An acidic side chain on a surface helix gives this site its character. It belongs to the target, a bacterial cytidyltransferase-like domain-containing protein, and it sits among nonpolar neighbors, so a binder must satisfy a negative charge and cover greasy surface in the same small area. Both the complexes and the binding outcomes described here were computed from models; none was measured.

Target sequence: MIVYTVGTFDLLHVGHLALLNHCKSLGDVLAVGVASDEVVNLYKPNVPVVPLEQRVEMLQALSCVDIVRPYHELEYVSGCIAVDVDIFVIGEDWGTQAHNLDVDAYLREMGKEIAQVRYNPRTSSTRIKQMVLAQSQAHRKPELMVS

Starting binder, a minibinder of 80 residues: SGKALRRMARDLYEAIEEFRRTGSEKALREFIRKYGLTEEDYRQLLSIARLSDLTPEQAVRAFMFYFKMYHPKLYEALAQ

The acidic residue is target Asp102. Its helix also presents Ala105, Tyr106 and Glu109, while a second target helix offers Val77, Ser78, Ile81 and Ala82. Glu73 and Glu75 lie in a nearby loop, and Arg69 on a strand. In the starting model, binder helix 4 lay across both target helices. Its Tyr70 hydrogen-bonded to Asp102, Phe65 packed against Val77, Ala105 and Tyr106, and Lys68 paired with Glu109. At the edge, binder Asp53 formed a salt bridge with target Arg69, and binder Arg43 formed one with Glu73.

### Met69→Arg

Met69, on binder helix 4, rested against target Ala105, close to Asp102. The mutation replaced a nonpolar side chain with a long, positively charged one.

Versus the parent sequence, Met69→Arg was predicted to bind better. Arg69 kept the contact with Ala105 and added packing and a salt bridge to Asp102. The likely reason is charge: an acidic neighbor had gained a basic partner. Arg69 was carried forward.

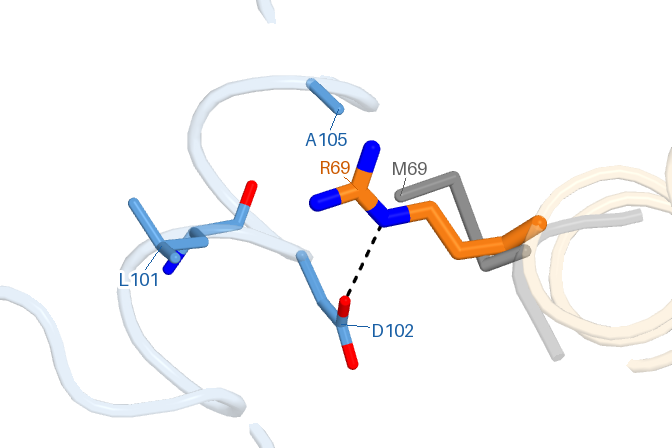
Met69→Arg, with the old side chain in gray, the new one in orange and target residues Leu101, Asp102 and Ala105 in blue. These views use one predicted model apiece and draw its polar contacts as dashes; only those that persist from model to model count as bonds in the text.

### Lys68→Glu

Next along the same binder helix, Lys68 formed a salt bridge with target Glu109. The mutation reversed its charge.

Now, when it came to Lys68→Glu, predicted binding to the target got much worse. The model gave no reliable placement for Glu68, so its contacts could not be read. Repulsion between two negative charges probably contributed. The parent sequence stayed as it was.

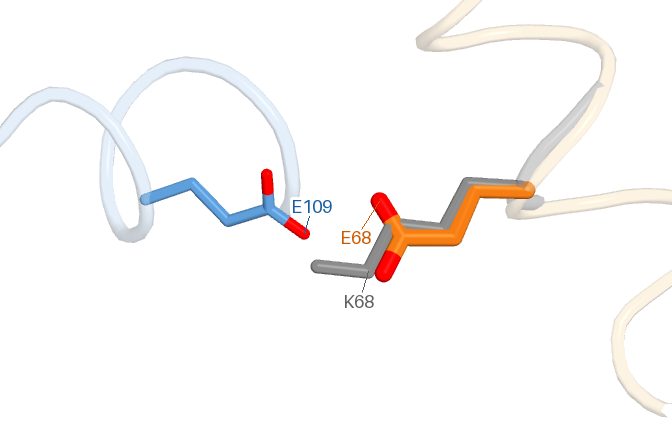
Lys68→Glu, laid onto the earlier design's pose, beside target Glu109.

### Arg43→Lys/Tyr70→Glu

This variant carried two mutations. Arg43, on binder helix 3, formed a salt bridge with target Glu73; Tyr70, on helix 4, packed against Asp102 and hydrogen-bonded to it.

The Arg43→Lys/Tyr70→Glu variant was scored against the parent sequence, and its predicted binding was judged far worse. Neither new residue held a lasting contact with the target. Glu70 would have faced Asp102 with like charge, a plausible source of trouble, but the pair was tested together and the loss cannot be divided. Neither mutation was kept.

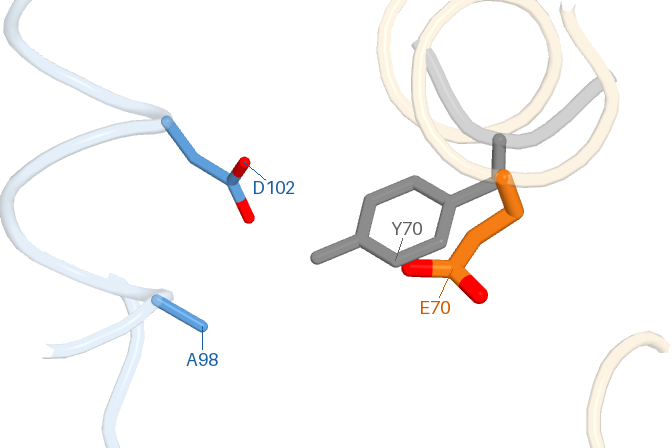
Tyr70→Glu, with target residues Ala98 and Asp102.

### Phe65→Asn

Phe65 sat in the middle of binder helix 4, its ring against target Val77, Ala105 and Tyr106. Asparagine is smaller and polar.

After Phe65→Asn, the binder was expected to show a large loss in affinity relative to the parent sequence. Asn65 could not be placed with confidence. A small polar side chain probably could not replace the nonpolar surface of the ring. Phe65 remained.

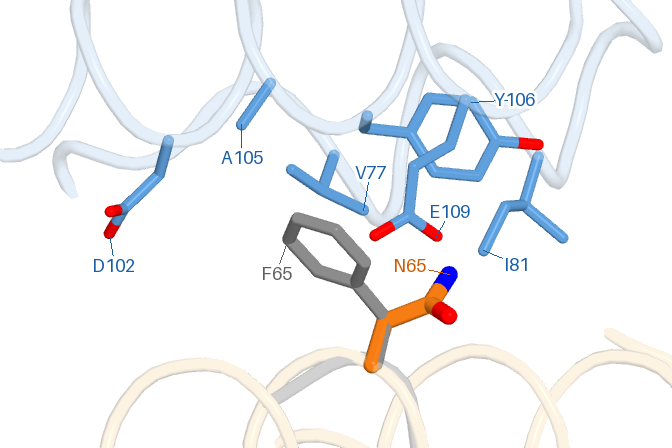
Phe65→Asn, laid onto the earlier design's pose, with target residues including Val77, Ala105 and Tyr106.

### Leu54→Arg

Leu54, in the binder loop before helix 4, packed against target Ile81 and Ala82. The mutation put a long, charged side chain there.

For the Leu54→Arg variant, the predicted strength of binding shrank greatly. No dependable position emerged for Arg54. A charged group was probably a poor match for two nonpolar neighbors. The parent sequence kept its leucine.

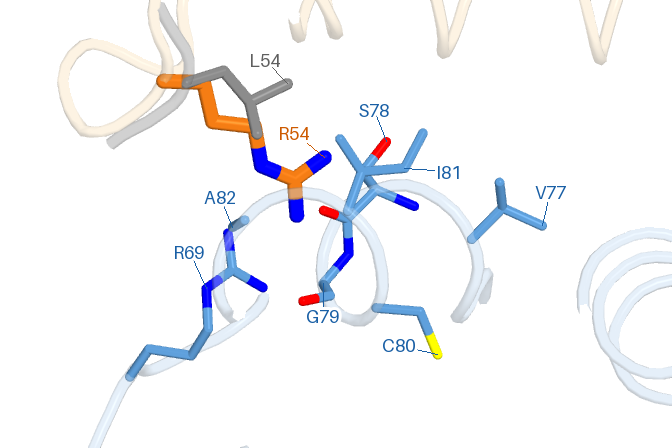
Leu54→Arg, laid onto the earlier design's pose, with target residues including Ile81 and Ala82.

### Tyr70→Ile

Here Tyr70 was changed alone. In the parent it both packed against target Asp102 and hydrogen-bonded to it; isoleucine is nonpolar and lacks the hydroxyl.

Versus the parent sequence, Tyr70→Ile was predicted to bind far worse. Ile70 kept no steady contact with the target, and binder Arg69 lost its packing on Ala105. Isoleucine's side chain cannot hydrogen-bond, which probably explains part of the loss at this acidic spot. Tyr70 stayed.

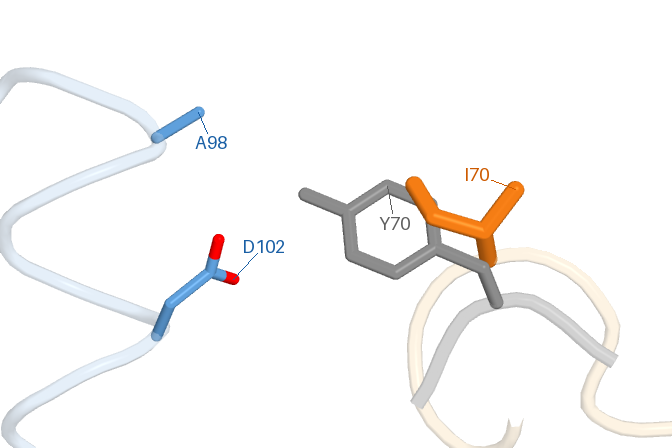
Tyr70→Ile, with target residues Ala98 and Asp102.

### Leu51→His/Gln58→Lys

Leu51, in the binder loop, only grazed target Arg69 and Ser78. Gln58, on helix 4, packed on Ile81 and hydrogen-bonded to that residue's backbone. Both were replaced.

Now, when it came to Leu51→His/Gln58→Lys, predicted binding got much worse. Neither new side chain had a trustworthy position. Gln58 had the more substantial contacts to lose, but this variant could not show which mutation did the harm. The parent sequence was unchanged.

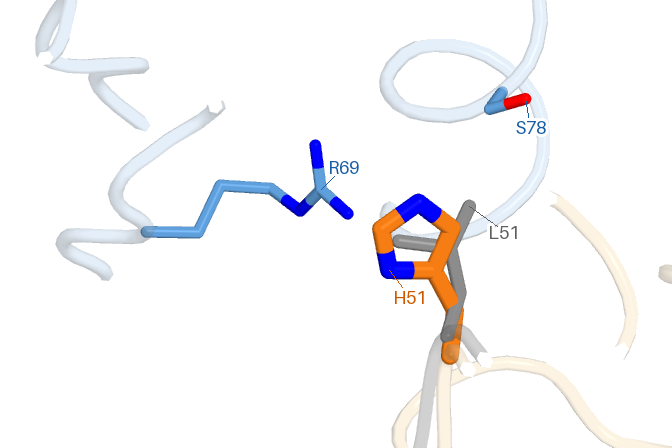
Leu51→His, laid onto the earlier design's pose, with target residues Arg69 and Ser78.

### Arg61→Gln

Arg61, on binder helix 4, packed against target Ile81 without a charged partner among its contacts. Glutamine is shorter and neutral.

The Arg61→Gln variant was scored against the parent sequence, and its predicted binding was judged better. Gln61 still packed on Ile81 and gained a hydrogen bond with target Tyr106. A neutral polar side chain probably suited this mixed setting better than an unpaired charge. Gln61 joined Arg69 in the parent sequence.

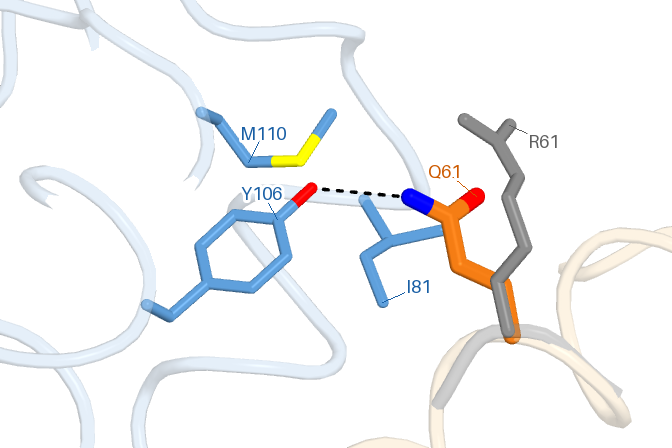
Arg61→Gln, with target residues Ile81, Tyr106 and Met110.

### Leu54→Phe

Leu54 was still packed on target Ile81 and Ala82. This mutation kept the position nonpolar but made it larger and aromatic.

After Leu54→Phe, the binder was expected to show a loss in affinity relative to the parent sequence. Phe54 held Ile81 and Ala82 and reached Ser78 as well, yet binder Phe65 lost its packing on Asp102. The extra bulk may have disturbed that neighboring contact. Leucine was retained.

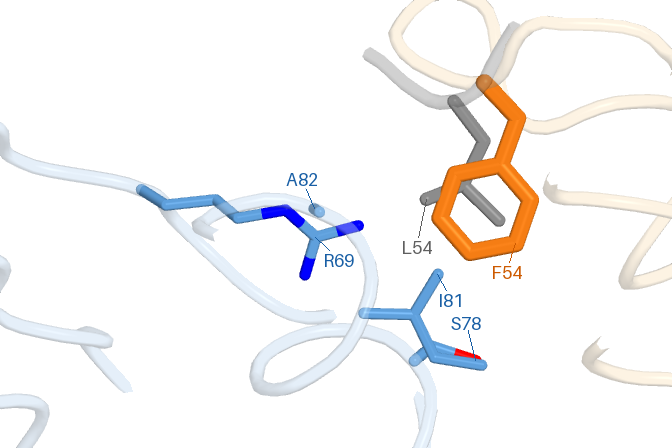
Leu54→Phe, with target residues Arg69, Ser78, Ile81 and Ala82.

### Gln58→Ala

Gln58 was now changed alone. Its side chain hydrogen-bonded to the backbone of target Ile81 and packed on the same residue; alanine shortens it to a methyl group.

For the Gln58→Ala variant, the predicted strength of binding shrank greatly. Ala58 made only slight contact with Ile81, and Phe65 again lost its packing on Asp102. Alanine's side chain cannot form the missing hydrogen bond, a likely part of the cost. Gln58 stayed.

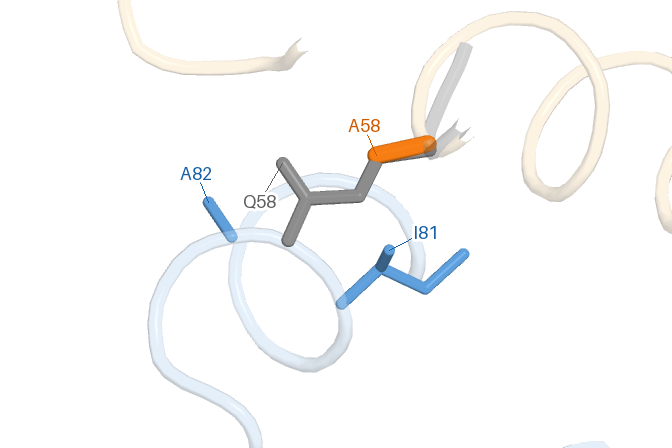
Gln58→Ala, with target residues Ile81 and Ala82.

### Leu74→Met

Leu74, on binder helix 5, had no steady contact with the target. Methionine is also nonpolar and similar in size.

Versus the parent sequence, Leu74→Met was predicted to bind about equally well. Met74 made no steady contact either. A conservative swap away from the interface would be expected to matter little. The mutation was not carried forward.

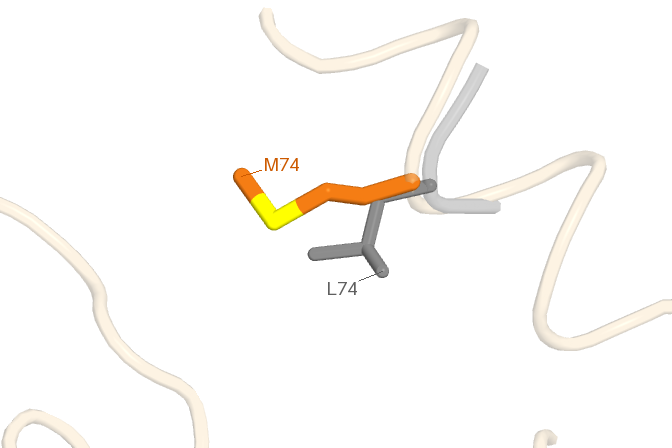
Leu74→Met, at a position with no target residue close enough to be drawn.

### Arg69→Leu

This mutation removed the charge introduced earlier at position 69 of the binder. Arg69 formed a salt bridge with target Asp102, packed on it and Ala105, and hydrogen-bonded to the backbone of Leu101.

Now, when it came to Arg69→Leu, predicted binding got much worse. The position of Leu69 was too uncertain to interpret. Loss of the positive charge beside Asp102 probably mattered, although the original Met69 was also uncharged, so charge alone may not explain the size of the drop. Arg69 remained.

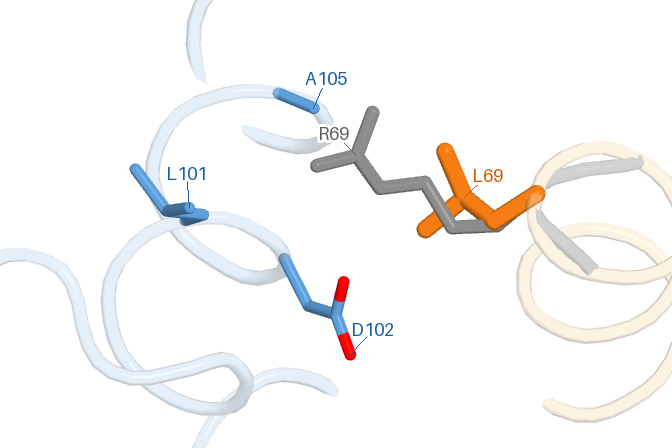
Arg69→Leu, laid onto the earlier design's pose, with target residues Leu101, Asp102 and Ala105.

### Gln58→Glu

Gln58 again supplied the hydrogen bond to the backbone of target Ile81, along with packing. Glutamate is nearly the same size but carries a negative charge.

The Gln58→Glu variant was scored against the parent sequence, and its predicted binding was judged far worse. No settled contacts could be assigned to Glu58. With size almost unchanged, the switch from a neutral amide to a charged group is the likely problem. The parent sequence kept Gln58.

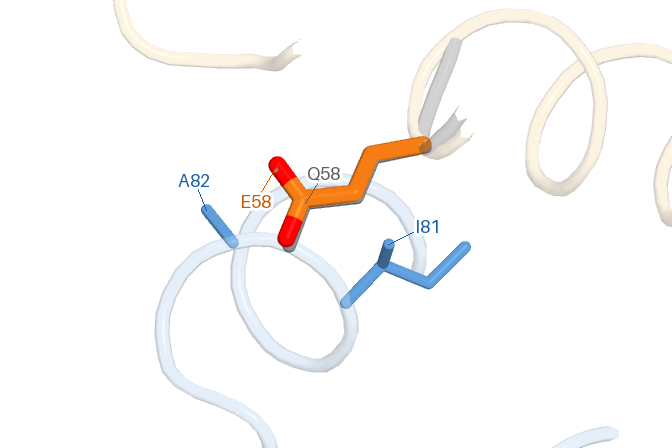
Gln58→Glu, laid onto the earlier design's pose, with target residues Ile81 and Ala82.

### Leu54→Val/Phe65→Asn

Two nonpolar contacts were altered together. Leu54 packed on target Ile81 and Ala82, while Phe65 covered Val77, Asp102, Ala105 and Tyr106.

After Leu54→Val/Phe65→Asn, the binder was expected to show a large loss in affinity relative to the parent sequence. Neither replacement was placed reliably. Phe65→Asn alone had already been predicted to be very costly, so it could account for much of this result; the effect of Val54 remained unknown. Both original residues stayed.

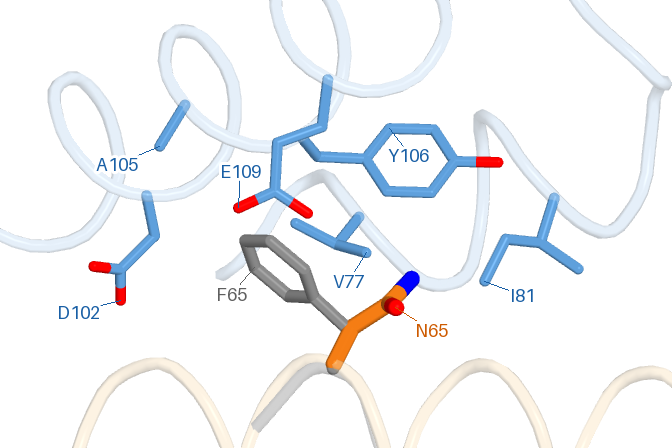
Phe65→Asn, laid onto the earlier design's pose, with target residues including Val77, Asp102 and Tyr106.

### Leu54→Ala/Tyr70→Glu

This variant trimmed Leu54, which packed on target Ile81 and Ala82, and replaced Tyr70, which packed on and hydrogen-bonded to Asp102.

For the Leu54→Ala/Tyr70→Glu variant, the predicted strength of binding shrank greatly. The model supported no firm contacts for either new residue. Less nonpolar surface at 54 and a second negative charge near Asp102 could each have hurt, but their shares cannot be separated. The parent sequence stood.

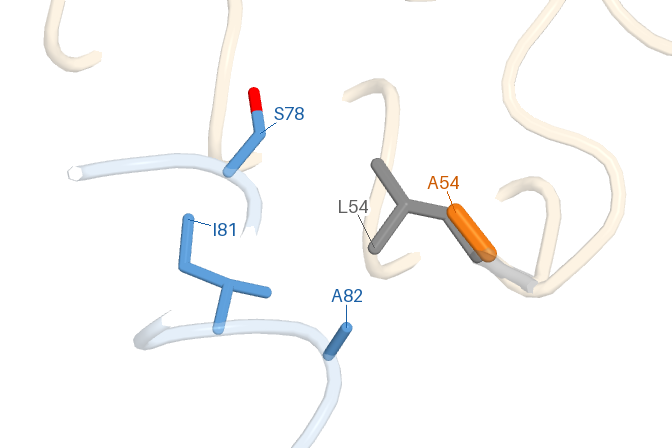
Leu54→Ala, laid onto the earlier design's pose, with target residues Ser78, Ile81 and Ala82.

### Ser47→Glu/Asp53→Arg

Ser47, on binder helix 3, lightly touched target Glu73. Asp53, in the following loop, formed a salt bridge with target Arg69. Both mutations changed the charge.

Versus the parent sequence, Ser47→Glu/Asp53→Arg was predicted to bind far worse. Neither side chain had a pose worth reading. Each mutation set like charge near like charge, glutamate by Glu73 and arginine by Arg69, so repulsion is a reasonable inference for the pair. Neither was adopted.

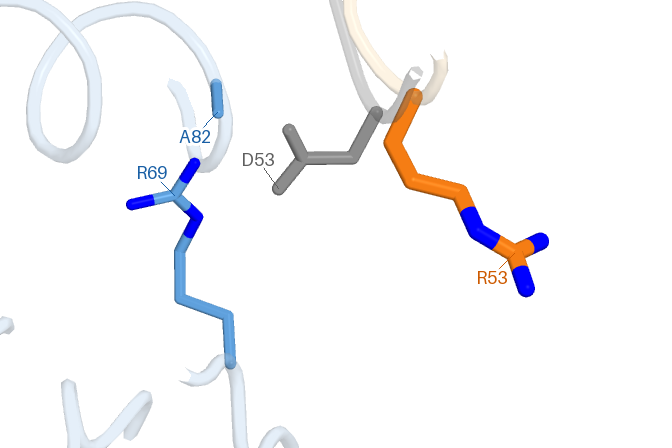
Asp53→Arg, laid onto the earlier design's pose, with target residues Arg69 and Ala82.

### Leu51→Phe/Tyr70→His

Leu51 made only light contact with target Arg69 and Ser78; Tyr70 packed on and hydrogen-bonded to Asp102. Both were given new aromatic side chains.

Now, when it came to Leu51→Phe/Tyr70→His, predicted binding got much worse. Phe51 packed on Ser78, and His70 kept the hydrogen bond to Asp102 but not the packing. Elsewhere, Gln58 lost its bond to the Ile81 backbone and Phe65 its contact with Asp102. Those losses fit the decline, though neither mutation can be singled out. The parent sequence was unchanged.

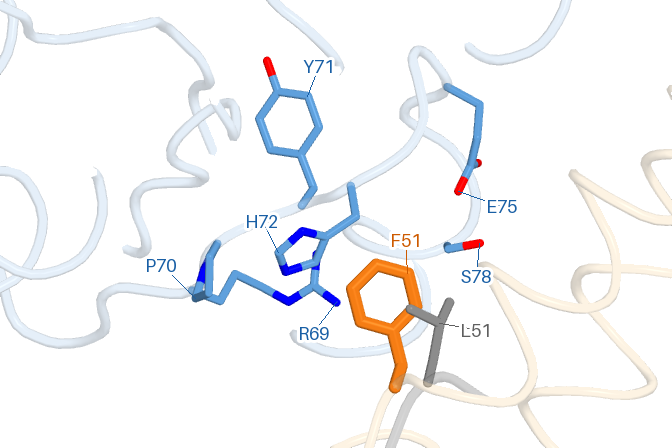
Leu51→Phe, with target residues including Arg69, Glu75 and Ser78.

### Lys68→Leu

Lys68 still formed its salt bridge with target Glu109. Leucine removed the charge without reversing it.

The Lys68→Leu variant was scored against the parent sequence, and its predicted binding was judged far worse. Leu68 had no well-defined placement. A nonpolar side chain cannot pair with Glu109, which probably explains at least part of the loss. Lys68 stayed.

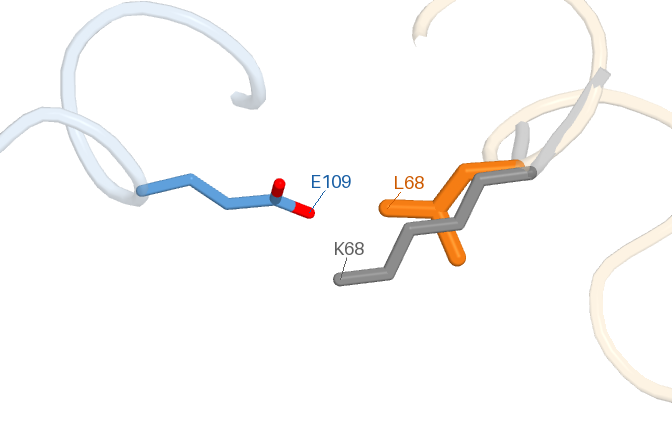
Lys68→Leu, laid onto the earlier design's pose, beside target Glu109.

### Gln44→Arg/Leu51→Gln

Gln44, on binder helix 3, had no steady target contact. Leu51, in the loop, brushed target Arg69 and Ser78. The first mutation added a positive charge, the second a polar amide.

After Gln44→Arg/Leu51→Gln, the binder was expected to show a gain in affinity over the parent sequence. Gln51 hydrogen-bonded with Arg69 and Ser78, Arg44 came just within reach of Glu75, and binder Ala62 now packed on Ser78. An amide probably suited those polar neighbors better than leucine, but the gain belongs to the pair. Both mutations were kept.

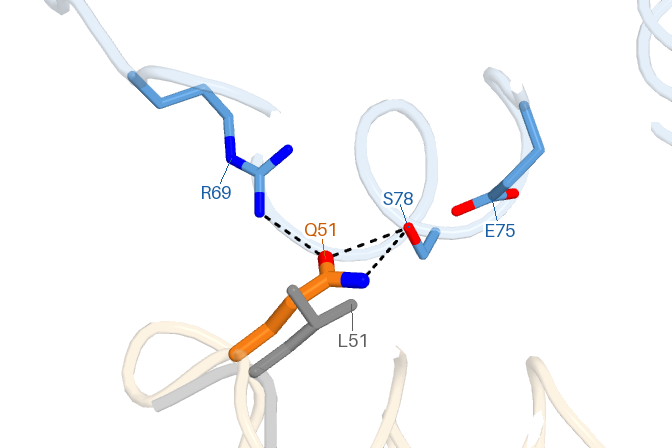
Leu51→Gln, with target residues Arg69, Glu75 and Ser78.

### The final design

The last variant was the overall best, predicted to bind far better than the starting binder. It combined Met69→Arg, Arg61→Gln, Gln44→Arg and Leu51→Gln.

Final sequence: SGKALRRMARDLYEAIEEFRRTGSEKALREFIRKYGLTEEDYRRLLSIARQSDLTPEQAVQAFMFYFKRYHPKLYEALAQ

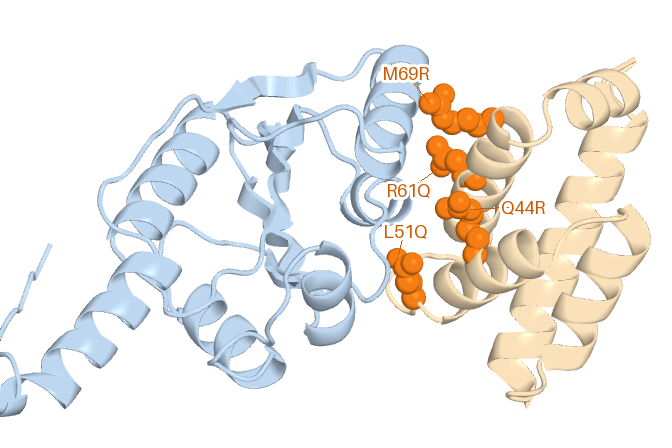
The whole final complex, with the target in pale blue, the binder in pale orange and the side chains that differ from the start shown as orange spheres.

### What this target wants from a binder

The predictions favored a binder helix that answers the target's acidic residues while covering its nonpolar ones. Near Asp102, they favored arginine at binder position 69 and tyrosine at 70. Isoleucine at 70 was very costly by itself; glutamate and histidine also fared badly there, but only alongside other mutations. Position 68 called for a positive charge facing Glu109, since both glutamate and leucine failed in the predictions.

The nonpolar surface asked for a large aromatic side chain at 65, where asparagine was strongly disfavored, and for leucine at 54. Arginine at 54 was far worse and phenylalanine worse, while valine and alanine were never tested there alone. Position 58 needed glutamine's neutral amide to reach the backbone of Ile81: alanine and glutamate each carried a heavy predicted cost. At 61, glutamine was favored over arginine, although its hydrogen bond with Tyr106 did not appear among the final model's contacts.

At the edge, the predictions favored keeping Asp53 opposite target Arg69, with the caution that its replacement was tested only together with a change at 47. Glutamine at 51 looked promising beside Arg69 and Ser78, but it arrived with Arg44 and cannot claim the gain alone. Position 74, away from the interface, tolerated a conservative change.

The things to avoid, then, are negative charge near Asp102 or Glu109, charged side chains against Ile81 and Ala82, and loss of the aromatic ring at 65.